# Shaping a minibinder for a Lachnospiraceae NUDIX hydrolase

A tryptophan, followed along its strand by a leucine and an isoleucine, is the landmark of this binding site on a NUDIX family hydrolase from Lachnospiraceae.

Target sequence: MLIAERIRGRRKTMSEQIKRVNRELKFKGTIIDFYQDTMEINGDHTVVWDFIKHKGAAAVVPVTEDGKILMVRQYRNALERYTLEIPAGALDEEGEPGFKCAARELEEETGYKSEELEWLITLRTTVAFCNEKIEVYVAKNLIPSNSI

Starting minibinder, 93 residues: QKEVVVVNPDDLDDIEDGDIIFHAETDDEEDDVVARMRRIFPGADIEVEDDEDFFLIAANLKSSRLVLLFVFDPDDDDGSPSAYLKIIPSDNQ

Structure prediction before any mutation:
Amino acid sequence: MLIAERIRGRRKTMSEQIKRVNRELKFKGTIIDFYQDTMEINGDHTVVWDFIKHKGAAAVVPVTEDGKILMVRQYRNALERYTLEIPAGALDEEGEPGFKCAARELEEETGYKSEELEWLITLRTTVAFCNEKIEVYVAKNLIPSNSI
Amino acid sequence: QKEVVVVNPDDLDDIEDGDIIFHAETDDEEDDVVARMRRIFPGADIEVEDDEDFFLIAANLKSSRLVLLFVFDPDDDDGSPSAYLKIIPSDNQ
Repeated sequence: MLIAERIRGRRKTMSEQIKRVNRELKFKGTIIDFYQDTMEINGDHTVVWDFIKHKGAAAVVPVTEDGKILMVRQYRNALERYTLEIPAGALDEEGEPGFKCAARELEEETGYKSEELEWLITLRTTVAFCNEKIEVYVAKNLIPSNSI
Repeated sequence: QKEVVVVNPDDLDDIEDGDIIFHAETDDEEDDVVARMRRIFPGADIEVEDDEDFFLIAANLKSSRLVLLFVFDPDDDDGSPSAYLKIIPSDNQ
């Protein structure tokens, strides 16, 4: 019992030095860019890691006055089926504020807007090889939009 | 092209087990998320369940439930939790 706890309690050491010494674009996709990173480990050797660059995204939980949530049905090719999801979309440019993206995607996808967007949580969906960050907002007091 | 669907509590027979809106990682602290949820929904019943393997936050809205579930790896105390966001119809009247 006690030996297993001591082995499990061993911390990952800060002595492992990992430094990216190069990032090379290998393919520019429609919504993602694929890179290969050359990583130097402990000043000792190098390895190559795949990396997918994403601009980031925002999502919205749109809550009606009677406590219902608006969702969208979206085809997800990776699953080969439709899903029920909250409104979401990618930032138009790196550095776009997430609340601005959230407001835009809400209006575009549902035809509603809100002056009461509140940040709820920030999620990272694919950390093994992608830097995608999704800021999730709640929208209250939904107002029909006449935007086309 | 997206189709807007209102989650209807009369269809509580069942959001299936696989209906997870997000499955992700997060650096947000659970207690901070609870505080934000309470601020966002000040009149709602906010359910919190804290266990060694998971942390659950649920906002019980009149006609739906918004659920965040954090799942911890019991064998890796240093790992970030998986975060699940789920939306469930509710008969809360």

Every structure and binding outcome here is a prediction, with no affinity measurement behind it.

That tryptophan is target W119, and binder R36 lies against it. Elsewhere, the starting binder forms backbone hydrogen bonds with target I69, M71, R73 and R124. Each trial modifies the current lead, meaning the best design so far, and is compared with it.

## 1. E3N, F41M and K62R

With E3N, F41M and K62R together, predicted affinity decreases. All three sit in binder loops. E3 has a backbone hydrogen bond to target R73 that N3 loses, and M41 gives up the hold F41 has on target V63, V138 and K140. R62 meets target D66 just as the lysine does. The losses at positions 3 and 41 are plausible causes, but their effects cannot be separated. None of the replacements is kept.

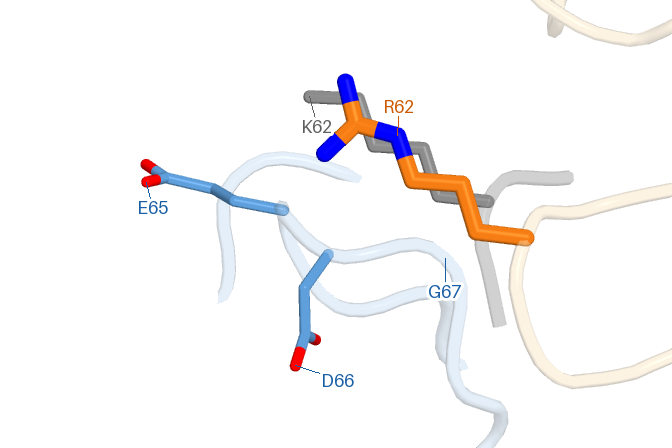
Binder K62R near target E65, D66 and G67, with the old side chain gray, the new one orange and target residues blue. Dashes in these pictures mark polar contacts in a single prediction; the text counts only contacts that most of the models share.

## 2. F41Y

F41Y on its own is predicted to impair binding severely. Both rings contact target V63, V138 and K140, although binder I40 loses target L120 and binder S63 loses target K68. Tyrosine adds only a hydroxyl, so one inference is that a polar tip fits poorly beside the two target valines. F41 stays.

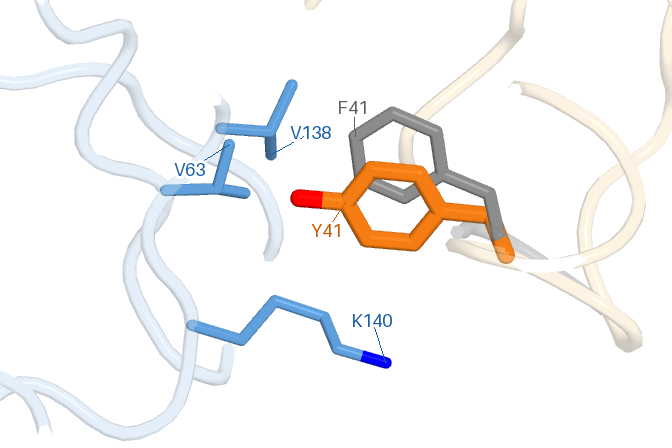
Binder F41Y with target V63, V138 and K140.

## 3. L85G

Predicted affinity is far lower with L85G. L85, on the binder's sixth strand, only grazes target V136, and glycine makes no lasting contact. The larger change is at binder F22, which loses target A59, I86 and I134. The leucine may support the structure that positions this ring, so a residue with little direct contact can still matter. It is retained.

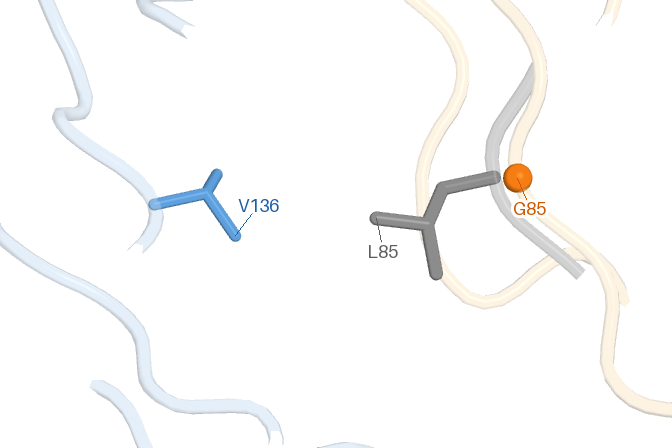
Binder L85G beside target V136.

## 4. S63P

S63P leaves predicted affinity about the same. This binder loop serine hydrogen bonds to the backbone of target D66 and rests against K68. Proline gives up the bond and lies against target G67 and K68, suggesting that the bond is dispensable or that the new contact offsets it. The current lead is unchanged.

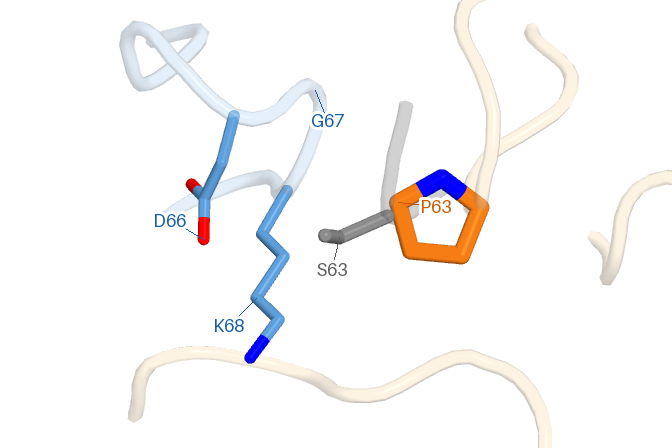
Binder S63P next to target D66, G67 and K68.

## 5. R36K and I87T

The pair R36K and I87T comes out far behind in the prediction. On the binder's second helix, K36 preserves the arginine's contact with target W119 and its hydrogen bond to the L120 backbone. On the sixth strand, I87 reaches target I69 and M71, while the smaller, more polar threonine reaches only I69. Thinner hydrophobic cover could explain the drop, but neither replacement is tested alone. Both are discarded.

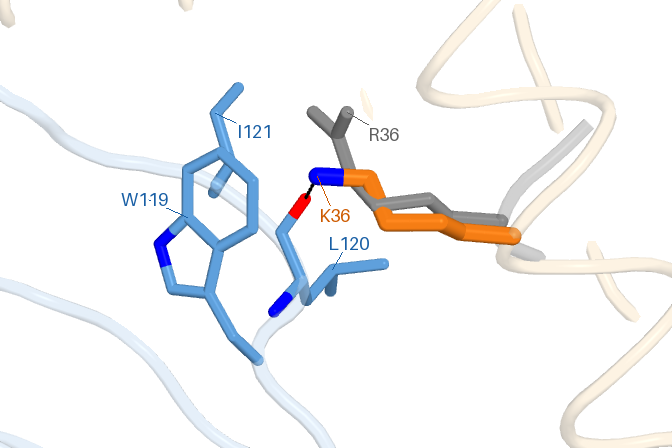
Binder R36K with target W119, L120 and I121.

## 6. A24G

With A24G, predicted affinity increases. A24, on the binder's second strand, sits against target L123 and T125, whereas glycine only skims L123, R124 and T125. Binder F22 also loses target L123, so the contacts do not explain the gain. Perhaps removing the methyl group relieves crowding or lets the strand relax. A24G joins the current lead.

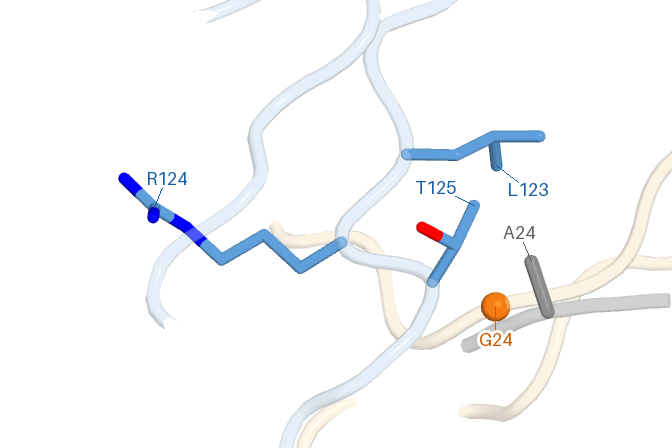
Binder A24G alongside target L123, R124 and T125.

## 7. F22W, D75N and I87V

Combining F22W, D75N and I87V is expected to reduce affinity. On the binder's second strand, W22 keeps the phenylalanine's contacts with target A59, I86 and I134 and adds A88. Binder position 75 stays off the interface, and position 87 still meets target I69. The contacts show no clear cause, though the indole might be too bulky or the valine too small. The set is dropped.

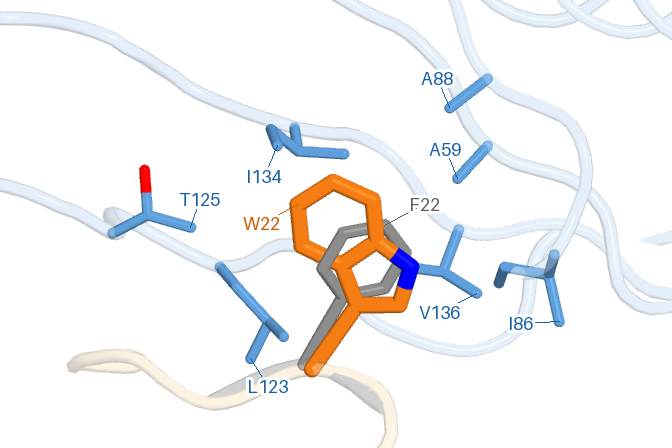
Binder F22W among target A59, I86, A88, L123, T125, I134 and V136.

## 8. D28N

D28N makes little difference to predicted affinity. Either residue in this binder loop contacts target W119 and I121 and hydrogen bonds to the T122 backbone. The negative charge therefore appears unnecessary here. The current lead keeps D28.

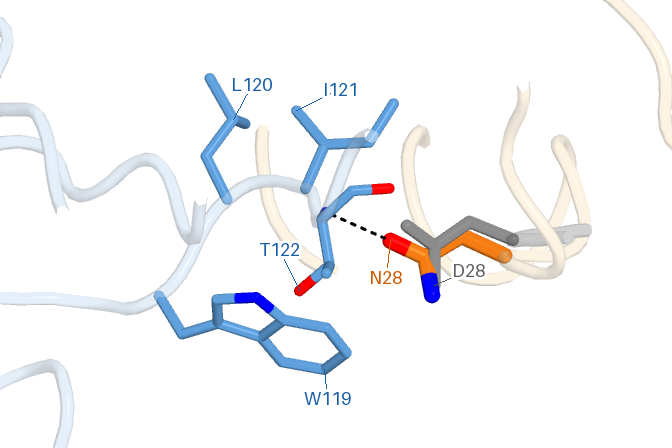
Binder D28N near target W119, L120, I121 and T122.

## 9. V7F, D19L and E25L

Together, V7F, D19L and E25L are expected to enhance affinity. In the current lead, binder V7 and D19 have no persistent target contacts. F7, just past the first strand, restores the starting design's backbone hydrogen bond to target I69 and reaches M71 and L84. On the second strand, L19 also meets target M71, while L25 retains the glutamate's backbone bond to target R124 and contact with V127.

Covering target M71 with nonpolar side chains is a plausible benefit, though no single replacement can take the credit. Binder D28 meanwhile lets go of target W119, I121 and T122. All three replacements are carried forward.

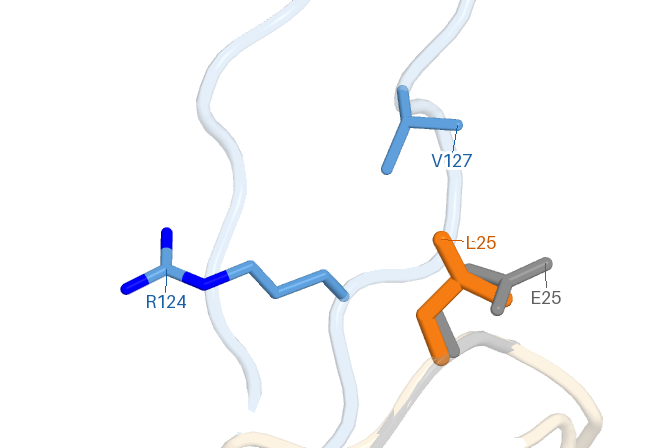
Binder E25L with target R124 and V127.

## 10. F72D

Predicted affinity decreases sharply with F72D. From a binder loop, F72 lies against I3, R6 and I7 on the target's N-terminal helix. Aspartate holds none of these, and the binder shifts its position, with F7, L19 and I21 losing target L84, M71 and I86, respectively. A short, charged side chain probably cannot replace a broad ring against two isoleucines, even with an arginine nearby. F72 stays.

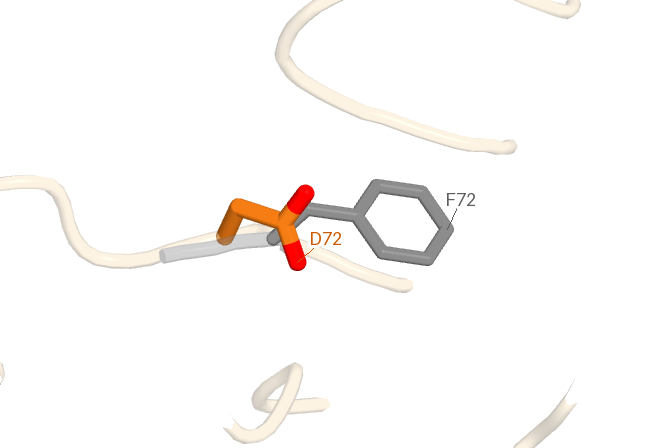
Binder F72D, with the old binder overlaid on the new pose and no target residue near enough to draw.

## 11. D28N

Tried on the updated lead, D28N again comes out about level in the prediction. Binder D28 now only brushes target A4, and N28 makes similarly faint contact with I3, A4 and I7. The charge seems unimportant in this setting too, and the replacement is not adopted here.

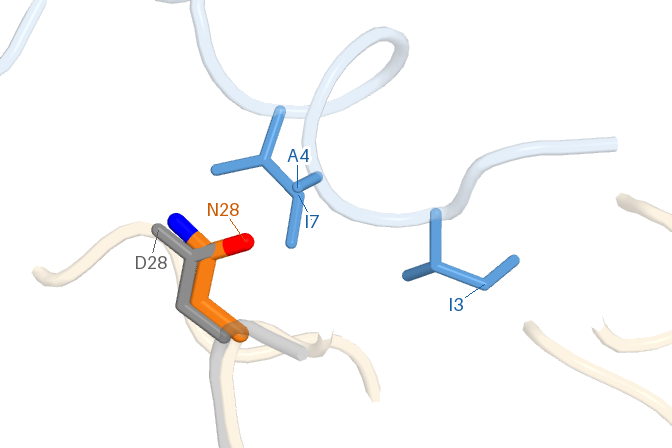
Binder D28N near target I3, A4 and I7.

## 12. G24Q

G24Q is expected to reduce affinity greatly. Binder G24 lies lightly along target L123, R124 and T125, but glutamine reaches to target I7 instead. New salt bridges form elsewhere, while binder V5, F7 and F22 lose target R73, L84 and A59, respectively. With glycine ahead of alanine and glutamine far behind glycine, the likely reading is that this position has little room for a side chain. G24 is retained.

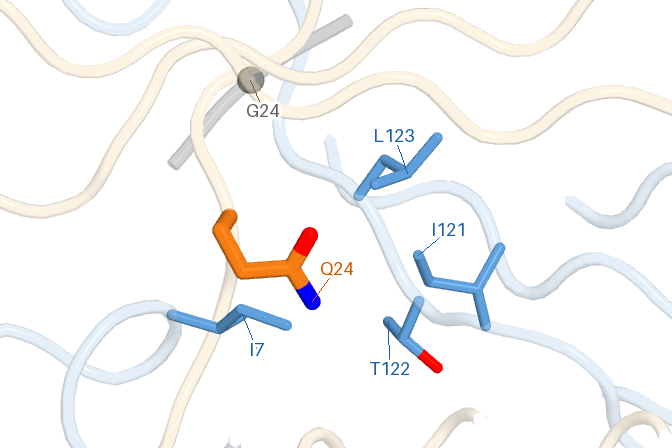
Binder G24Q with target I7, I121, T122 and L123, the old binder overlaid on the new pose.

## 13. L25I and D31E

With L25I and D31E, predicted affinity holds roughly steady. Binder I25 keeps the backbone bond to target R124 and the contact with V127. In the following loop, D31 has only glancing contact with target M1, L2 and W119, and E31 has none that persists. Little changes at the interface, and neither replacement is kept.

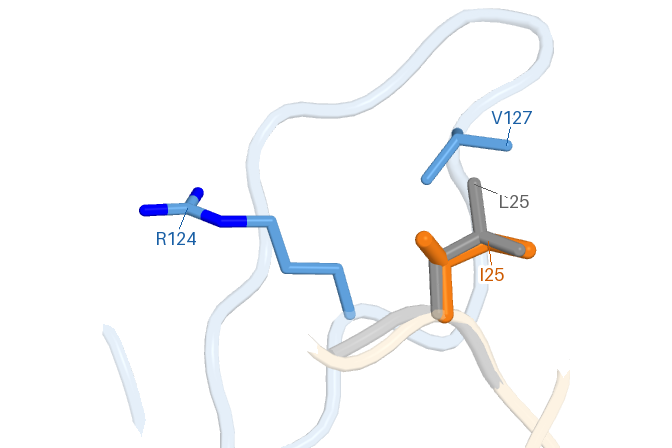
Binder L25I beside target R124 and V127.

## 14. I40L, E52G and L61F

The combination of I40L, E52G and L61F comes out behind in the prediction. On the binder's second helix, L40 retains target E118, L120 and V138 and the hydrogen bond to K140. In the loops, G52 keeps its backbone bond to target R6, and F61 contacts target G67 as well as V63. However, binder F41 loses target V63, and binder K62 loses D66. Reshaping positions 40 and 61 may disturb these neighbors, but the cause is not isolated. The current lead stands.

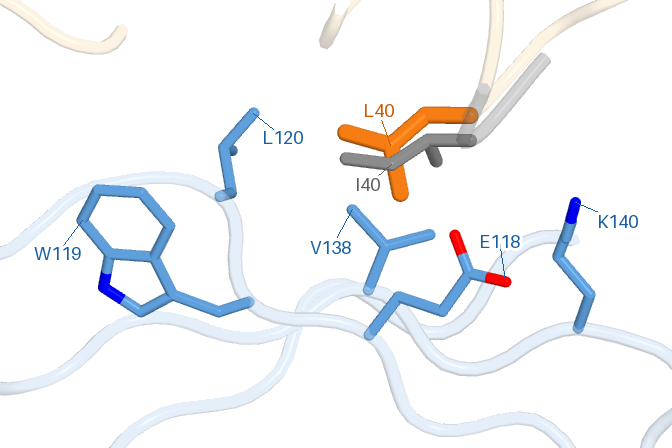
Binder I40L among target E118, W119, L120, V138 and K140.

## 15. Q1H

Q1H has no clear effect on predicted affinity. At the binder's N terminus, glutamine contacts target T110 and hydrogen bonds to its backbone. Histidine loses the bond but lies against T110 and G111, apparently an even trade at a chain end. Q1 remains.

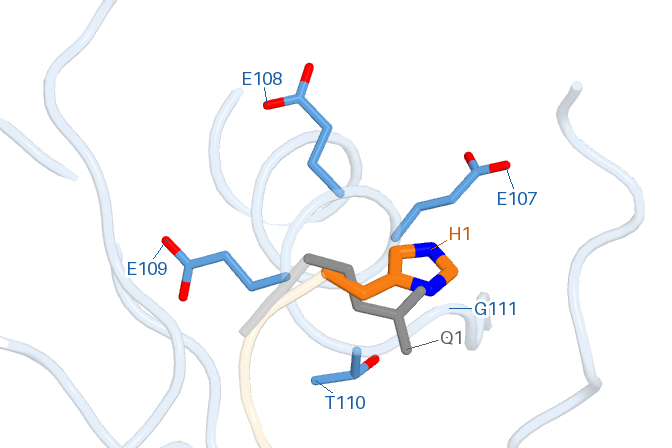
Binder Q1H near target E107 through G111.

## 16. L25V

Predicted affinity is about the same with L25V. The shorter binder side chain no longer reaches target V127, but the backbone hydrogen bond to R124 survives. Every residue tried here keeps that bond, which suggests the position works mainly through its backbone. The current lead keeps L25.

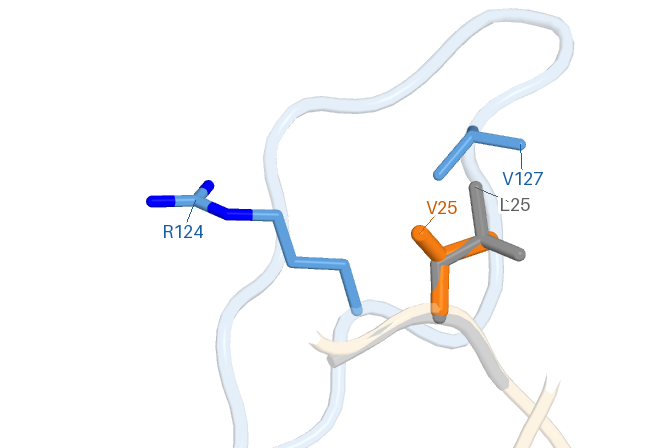
Binder L25V with target R124 and V127.

## 17. E3Y, D28E and L61V

E3Y, D28E and L61V, all in binder loops, are together predicted to impair binding. Y3 keeps the backbone bond to target R73 but exchanges the glutamate's salt bridge with it for contact with target Y82. E28 reaches target W119 and I121, while V61 retains only a trace of the leucine's contact with target V63. The lost charge pair and the shorter side chain at 61 could each contribute. None is carried forward.

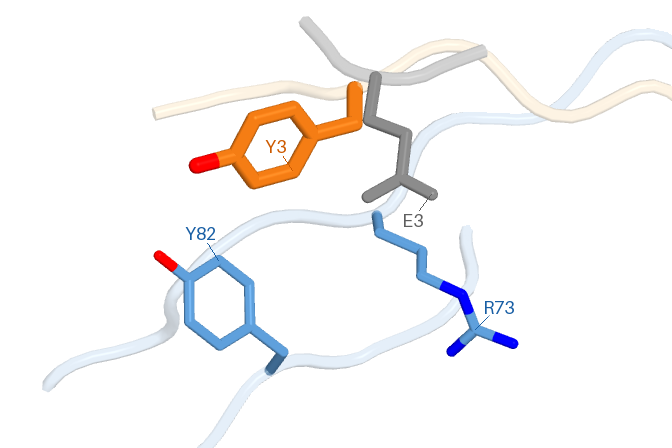
Binder E3Y beside target R73 and Y82.

## 18. D28N and S64V

With D28N and S64V, predicted affinity is higher. Binder position 28 grazes target A4 before and after. In another loop, S64 hydrogen bonds to the backbone of target G67, whereas V64 only brushes G67 and I69, and nearby binder L66 gains contact with target V61. Since D28N alone is neutral on this same lead, S64V is the likelier contributor, alone or in combination. The modest contact changes leave the mechanism uncertain. Both replacements are kept.

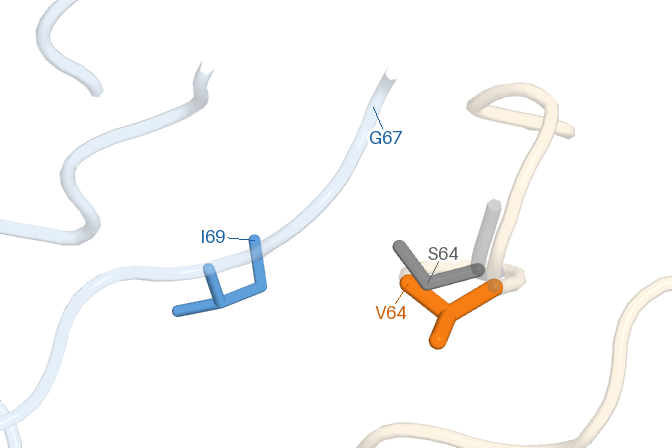
Binder S64V next to target G67 and I69.

## The final design

The best design overall comes from trial 18 and carries V7F, D19L, A24G, E25L, D28N and S64V. Its predicted affinity is far higher than that of the starting design, and its interface is modelled with confidence.

Final sequence: QKEVVVFNPDDLDDIEDGLIIFHGLTDNEEDDVVARMRRIFPGADIEVEDDEDFFLIAANLKSVRLVLLFVFDPDDDDGSPSAYLKIIPSDNQ

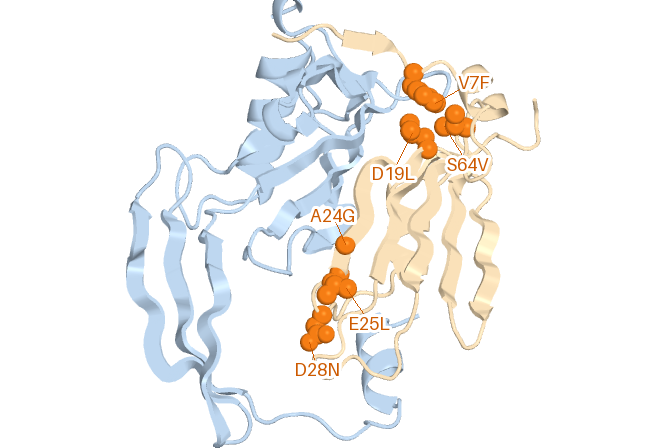
The final complex, with the target pale blue, the binder pale orange and side chains that differ from the start as orange spheres.

## What this target wants from a binder

The predictions favor phenylalanines on separate hydrophobic patches. Binder F41 covers target V63 and V138, F72 lies on target I3 and I7, and F22 sits among target A59, I86, L123, I134 and V136. Single replacements support the first two, while the case for F22 is less direct. Binder F7 and L19 over target M71 are favored as part of a group with L25.

Around these patches, the preferred design keeps backbone hydrogen bonds from binder positions 3, 5, 7 and 25 to target R73, M71, I69 and R124. It also keeps binder R36 against target W119, I40 against L120, and salt bridges from binder K2 and E3 to target E109 and R73. Glycine is favored at binder position 24, leucine at 85, and valine at 64 in the company of N28.

The predictions tolerate histidine at binder position 1, proline at 63, and leucine, isoleucine or valine at 25. They argue most clearly against a hydroxyl on the ring at 41, aspartate at 72, a long side chain at 24, removing the side chain at 85, and combining K36 with T87.